Target, an Asp23/Gls24 family envelope stress response protein from Thermosipho: MEFEQGSINISDEVLKEIAFRSFIEILNPEEKDVKKLKKNIEIERTPDDNVIVYVKTVAPYGQSLVEFGKKIMKNISENIQRMTELQVTAVNVSITDVVEKIETAQKEEEE

Starting antibody Fv: VH: QVQLKQSGAELVRPGASVKLSCKASGYDLTKGYINWLKKRPGQGLEWIARILPSFDSVYYNENFKDKATLTAEKSSSNVYMQLSSLTSEDSAVYFCARLERPGEGSSIYILDVWGTGTTVTVSS VL: DIVMTQSQKFMSTSGGDRVSITCKTSQNVKKYVAWFQQKPGQSPKLLIYSASNRFTGVSDRFTGSGSGTEFIFTISYAQSEDLADYFCHQLYNLPYTFGAGTKLELK

Predicted structure:
Amino acid sequence: MEFEQGSINISDEVLKEIAFRSFIEILNPEEKDVKKLKKNIEIERTPDDNVIVYVKTVAPYGQSLVEFGKKIMKNISENIQRMTELQVTAVNVSITDVVEKIETAQKEEEE
Amino acid sequence: QVQLKQSGAELVRPGASVKLSCKASGYDLTKGYINWLKKRPGQGLEWIARILPSFDSVYYNENFKDKATLTAEKSSSNVYMQLSSLTSEDSAVYFCARLERPGEGSSIYILDVWGTGTTVTVSS
Amino acid sequence: DIVMTQSQKFMSTSGGDRVSITCKTSQNVKKYVAWFQQKPGQSPKLLIYSASNRFTGVSDRFTGSGSGTEFIFTISYAQSEDLADYFCHQLYNLPYTFGAGTKLELK
Repeated sequence: MEFEQGSINISDEVLKEIAFRSFIEILNPEEKDVKKLKKNIEIERTPDDNVIVYVKTVAPYGQSLVEFGKKIMKNISENIQRMTELQVTAVNVSITDVVEKIETAQKEEEE
Repeated sequence: QVQLKQSGAELVRPGASVKLSCKASGYDLTKGYINWLKKRPGQGLEWIARILPSFDSVYYNENFKDKATLTAEKSSSNVYMQLSSLTSEDSAVYFCARLERPGEGSSIYILDVWGTGTTVTVSS
Repeated sequence: DIVMTQSQKFMSTSGGDRVSITCKTSQNVKKYVAWFQQKPGQSPKLLIYSASNRFTGVSDRFTGSGSGTEFIFTISYAQSEDLADYFCHQLYNLPYTFGAGTKLELK
């Protein structure tokens, strides 16, 4: 992003971190070590410096898969745009499996 | 050492289908896009589609959405393109190519590694 | 779709001369143009990306310039090994599109 005094550059790592945290908020996994799930996020930049996000995930059985995907799309898009002012062209969610329960992070992360 | 190896030449009849393969070696298939392109004599290359294999995300050129189907088999590092309802217009050399970024945070992408090409000949 | 026009289908060289190939685009593609070399029976080979950046291992005899709607690819000292098809390609918008190519021939 260009300004009169200079420029601000937002790395793909920052975009991926925002997208990842936004994804985890919706997924709410029981697994204690969620950082492995960051591999399920990919960032693409367009020539107009817009952002496309790719997400792959499992989804809970018994609820609308479309609504689950839309929650992920909305949370990722809104958080990236709010925090970076970059436009999100698309969030492409791939649901790879349906499970009876999603492992969630345990409430007691060790202190 | 990054390579894309394509399957051999195909001679097929009109109305048939054919499945072309592109095997990646020397890099992690989960980190990039594989594109498919068509080359006919006297014409420029035509971009058919790309696949992001780790996300099973495919984007088709509108002109090919009813002709081509891309799939990936990540365990064998293969990407496939099936061409259906073949006509003489489908006779061409087909390439797969890796789309990659030369640097982080870049909106610049390049087709840096190309497969060897597969000649498809549709004859009666 | 963005049309990539290479008005020269053929060019001749006597060897050792400067050869320039022009590519025009139907709309502004900023710097998002690449140049490829292709010899008969071979795969395309990337030479130039982002209008002017040489790809790894490419001879400095190959240069690119331009932005927006007009791009120029230059071979500063043409050699027999440079006899090939050369084509431009835009990566600004999907679908990606290509020029029809310019064949460099020995005079």

The site comprised strand residues I41, E42, E44–T46, Y54–K56, N92 and S94, helical residues D12, K39 and N40, and loop residues P47 and D48. Target residues are unprefixed; H: and L: mark the binder's heavy and light chains, each numbered sequentially. All structures and binding effects were predicted by computation, not measured.

Initially, H:F55 lay across N40–E42 and Y54–K56, and salt bridges joined H:R50 to E44, H:R101 to D12 and L:K30 to D48. Each variant was compared with the incumbent, the best design up to that point.

With H:Y33W and H:Y109E in place, the binder was predicted to bind worse. In CDR-H1, tryptophan exchanged the tyrosine's hydrogen bond to E44 for packing on Y54. In CDR-H3, glutamate replaced a ring that had grazed I43–R45 and put negative charge near E44, a likely source of repulsion.

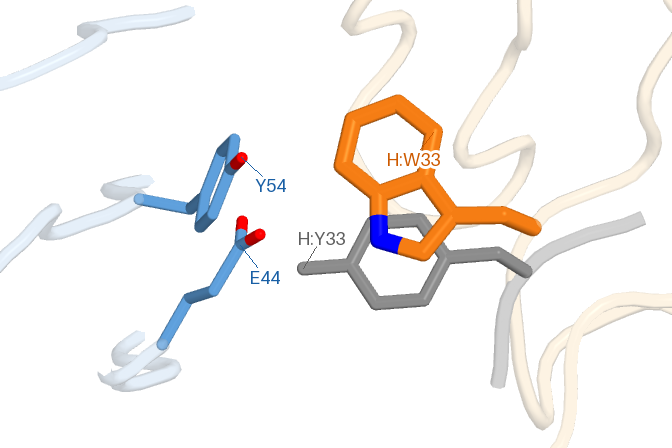
H:Y33W with E44 and Y54; close-ups show the old side chain in gray, the new in orange and target residues in blue. The close-ups each come from a single predicted structure, whose polar contacts are dashed; the description keeps to bonds found in a majority of the models.

H:Y109H with L:Y92N rendered the binder far less potent in the prediction. The CDR-L3 tyrosine had rested on P47 and hydrogen-bonded to D48, whereas H:Y109 had made only marginal contact. The variant could not be placed reliably on the target, so its new contacts were unknown.

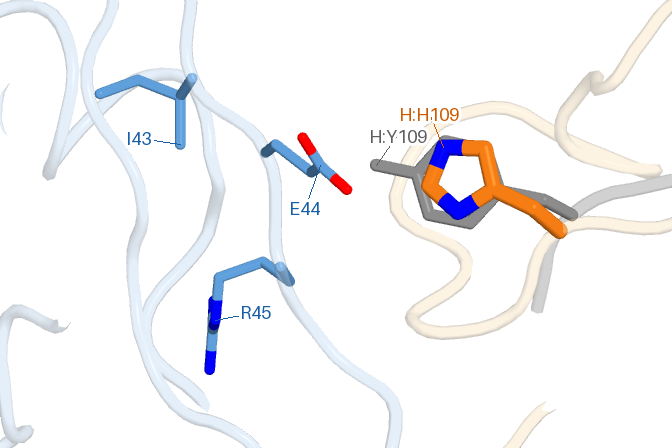
H:Y109H with I43, E44 and R45.

Swapped into the incumbent, H:Y33F and H:S57N boosted predicted binding. Phenylalanine gave up the hydrogen bond to E44 but packed against both E44 and Y54, while asparagine in CDR-H2 kept the serine's contact with Y54. The hydroxyl at H:33 thus appeared dispensable. Both substitutions were carried forward.

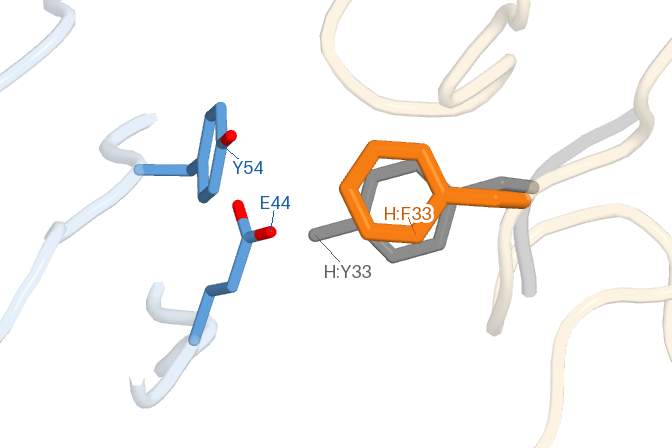
H:Y33F with E44 and Y54.

H:L52M with H:S106T left computed affinity about the same. Methionine in CDR-H2 retained the leucine's packing on Y54 and also reached E42, and H:D56 gained a hydrogen bond to S94. Threonine in CDR-H3, like serine, only brushed R45. The added contacts brought no evident benefit, and the incumbent stood.

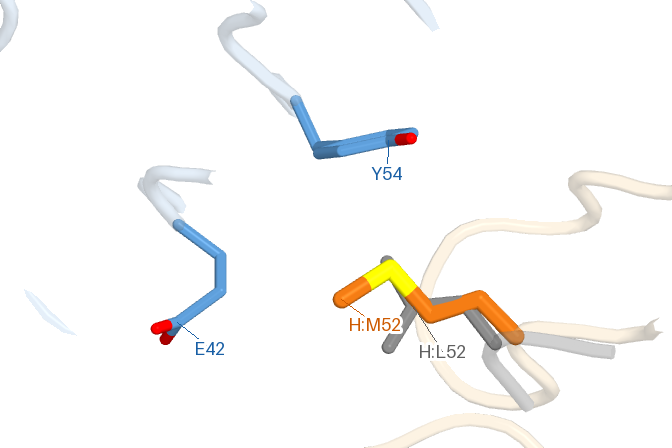
H:L52M with E42 and Y54.

With H:R50K and H:G105P, the binder was expected to bind about as well as the incumbent. Lysine preserved the CDR-H2 salt bridge to E44, suggesting that either cation could serve. Proline packed on N9, where glycine had skimmed D12 and R45. Gains by H:L52 at E42 and H:Y59 at Y54 may have been offset by H:Y109 losing its packing on E44. Neither substitution was kept.

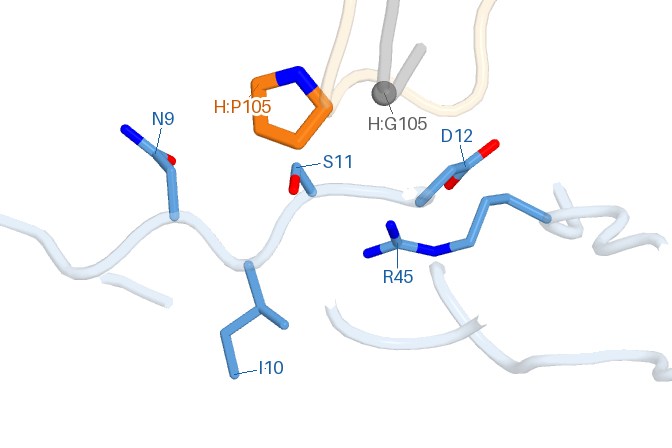
H:G105P with N9–D12 and R45.

H:L29F with H:N57G made the binder less potent than the incumbent in the model. Neither residue at H:29, in CDR-H1, touched the target steadily, while glycine removed the side chain that had packed on Y54. H:K31 and H:K74 also came near K16 and K56, respectively, adding possible repulsion.

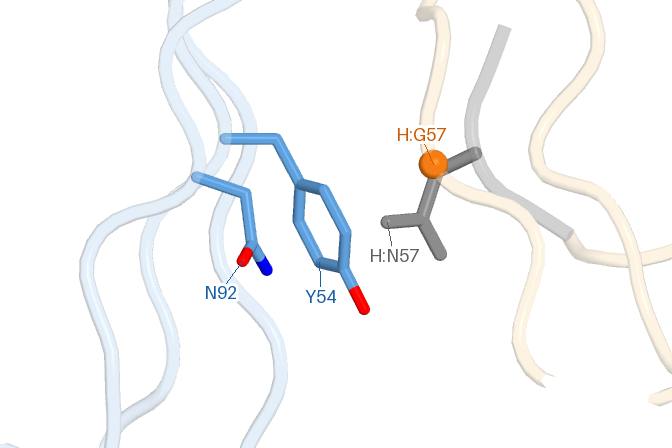
H:L29F's partner substitution, H:N57G, with Y54 and N92.

Introducing H:N57G and H:E104R greatly impaired predicted binding. Glycine again lost the Y54 contact. Arginine removed a CDR-H3 negative charge from near E13, which might have helped, but found no stable partner. The contacts did not explain the size of the decline.

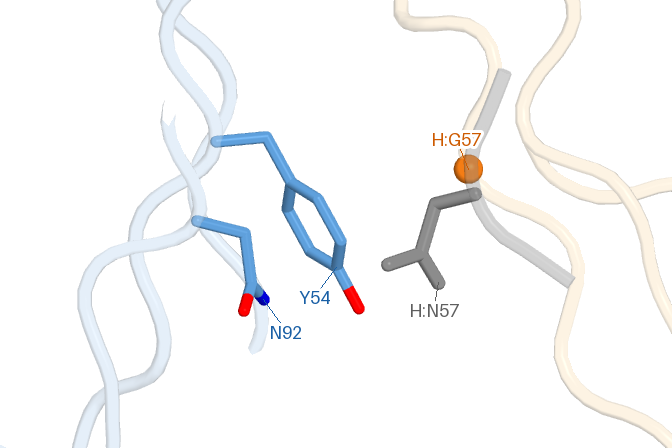
H:N57G with Y54 and N92.

H:L52Y with H:R101K improved computed affinity. Tyrosine took over the leucine's packing on Y54, and lysine maintained the CDR-H3 salt bridge to D12. H:F33 lost its packing on E44, but H:S54 gained a hydrogen bond to K56, H:D56 gained one to S94, and H:N57 packed on N92. A better-seated CDR-H2 may have accounted for the gain. This variant became the incumbent.

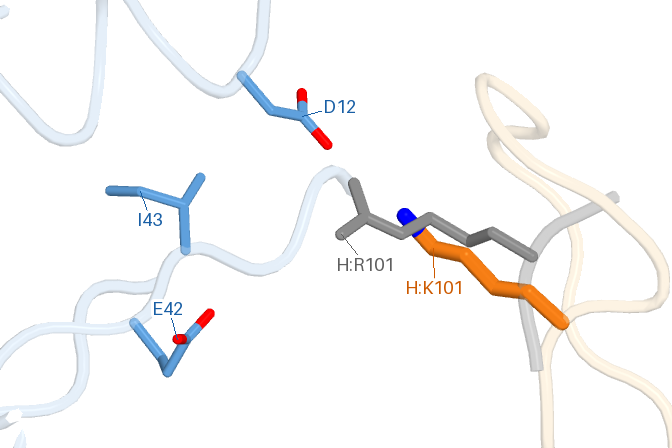
H:R101K with D12, E42 and I43.

With H:S54V and L:Y32L in place, modelled binding was worse. Serine in CDR-H2 had hydrogen-bonded to K56 through both backbone and side chain; valine, nonpolar and branched near the backbone, scarcely reached it. Leucine in CDR-L1 still packed on P47, as tyrosine had, but L:Y92 lost its packing on D48. Either loss could have contributed.

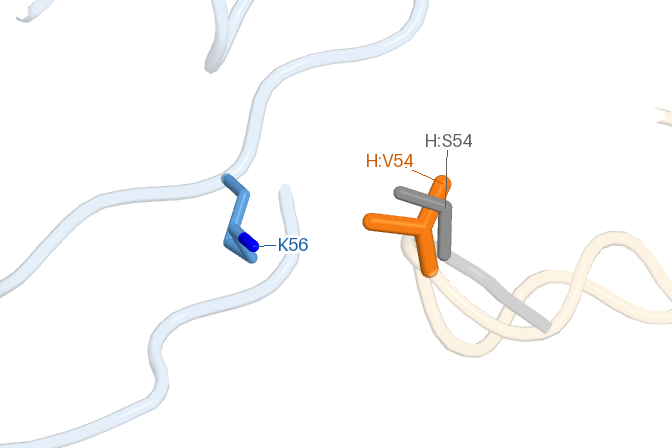
H:S54V with K56.

H:S54W with H:G105L rendered the binder more potent by prediction. Tryptophan kept the backbone hydrogen bond to K56, packed along K39 and K56, and hydrogen-bonded to N40 and the K39 backbone. Lysine's long aliphatic stem is a suitable surface for an indole ring. H:F33 regained E44, although contacts with N92 and S94 were lost. H:105 had no steady contact before or after, making tryptophan the likelier contributor, though it was not tested alone. Both were retained.

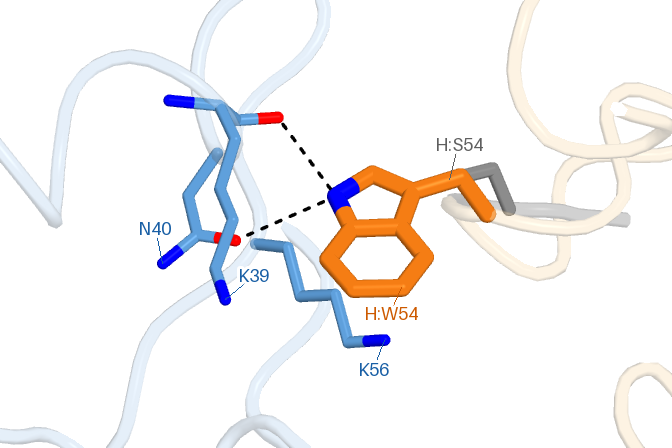
H:S54W with K39, N40 and K56.

Swapped into this incumbent, H:Y109H and L:Y92N impaired predicted binding. H:Y109 had packed on E44, and L:Y92 had packed on P47 and D48 and hydrogen-bonded to D48. The smaller replacements only grazed these partners, probably for lack of reach, and H:Y52 lost its packing on Y54.

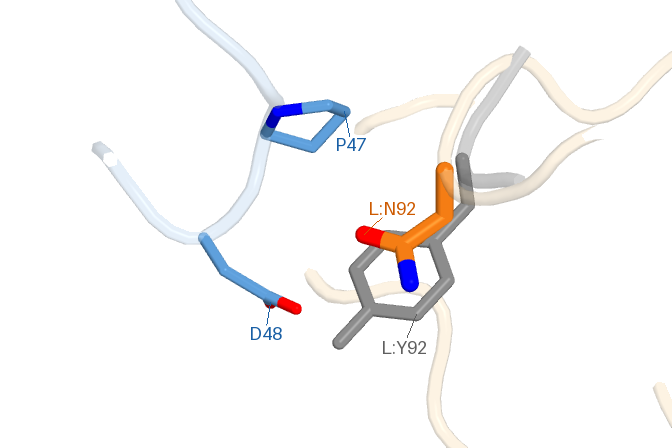
L:Y92N with P47 and D48.

H:E104D with L:F55H left expected affinity essentially unchanged. Neither the CDR-H3 nor the CDR-L2 position contacted the target steadily, before or after. L:K30 gained a hydrogen bond to the P47 backbone, while H:Y52 lost its packing on Y54. The incumbent was kept.

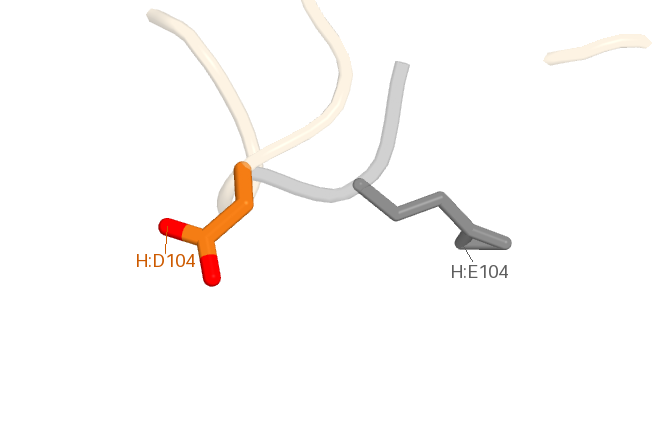
H:E104D, with no target residue close enough to be drawn.

With H:D56L and L:K30R, the binder was predicted to bind about the same. Leucine lost only the aspartate's glancing contact with S94, and arginine conserved the CDR-L1 salt bridge to D48. H:W54 gained packing on N40–E42 but lost its hydrogen bond to K39, while H:F33 and H:Y52 lost packing on Y54 and E42, respectively. These shifts apparently balanced, and the incumbent remained.

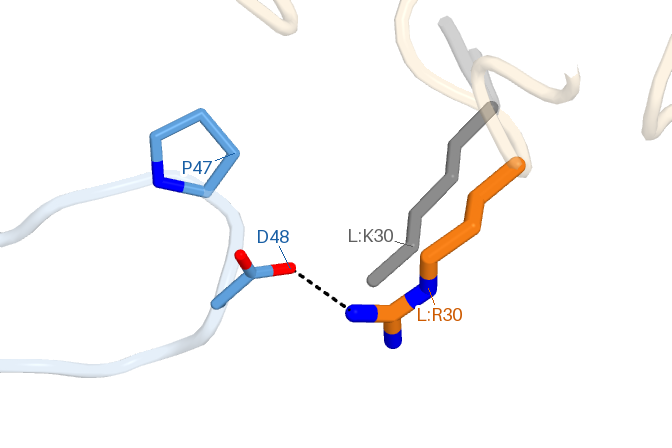
L:K30R with P47 and D48.

H:N57R with H:Y109F rendered the binder far less potent in the model. Arginine kept the packing on Y54 and added N92, phenylalanine still packed on E44, and H:Y59 gained a hydrogen bond to Y54. These contacts did not account for the result; the arginine's bulk and charge or the missing tyrosine hydroxyl remained possible causes.

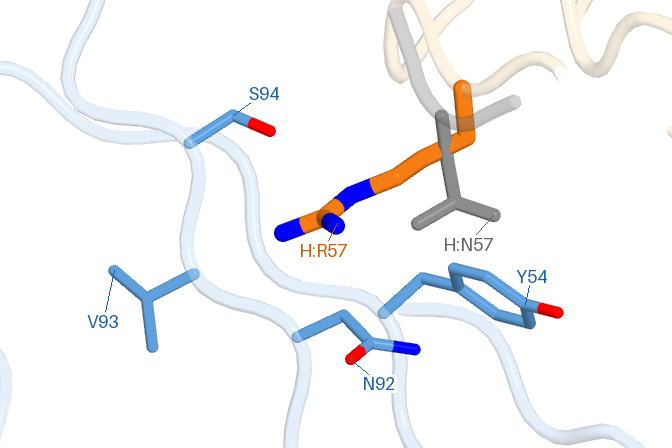
H:N57R with Y54 and N92–S94.

The best design carried H:Y33F, H:L52Y, H:S54W, H:S57N, H:R101K and H:G105L. It was predicted to bind far better than the start, with a confidently modelled interface.

Final sequence: VH: QVQLKQSGAELVRPGASVKLSCKASGYDLTKGFINWLKKRPGQGLEWIARIYPWFDNVYYNENFKDKATLTAEKSSSNVYMQLSSLTSEDSAVYFCARLEKPGELSSIYILDVWGTGTTVTVSS VL: DIVMTQSQKFMSTSGGDRVSITCKTSQNVKKYVAWFQQKPGQSPKLLIYSASNRFTGVSDRFTGSGSGTEFIFTISYAQSEDLADYFCHQLYNLPYTFGAGTKLELK

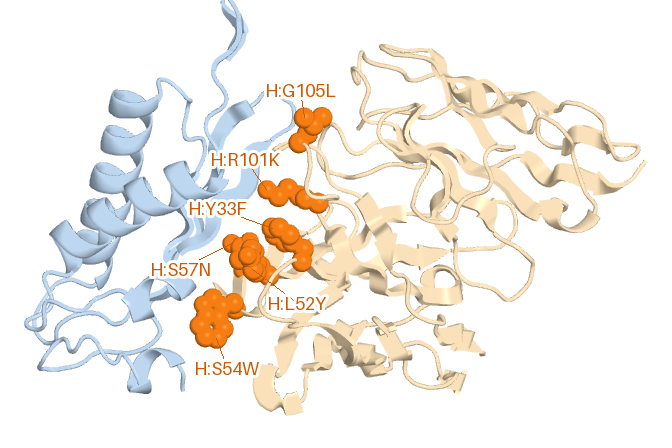
The final complex, with the target in pale blue, the binder in pale orange and side chains differing from the start as orange spheres.

Overall, the predictions favored aromatic side chains over the target's strands: H:F33 and H:Y52 around E42, E44 and Y54, H:F55 across both strands, and H:W54 against K39, N40 and K56. They also favored keeping tyrosine at H:109 against E44, and at L:32 and L:92 against the P47–D48 loop. Cations at H:50, H:101 and L:30 paired with E44, D12 and D48, and lysine and arginine both formed these bridges. H:57 appeared to suit a small polar side chain resting on Y54.

Because substitutions came in pairs, individual effects remained inferences. With that limit, the predictions argued against glycine or arginine at H:57, valine at H:54, arginine at H:104, tryptophan at H:33, an acidic residue beside E44, and replacing the tyrosines at H:109, L:32 or L:92.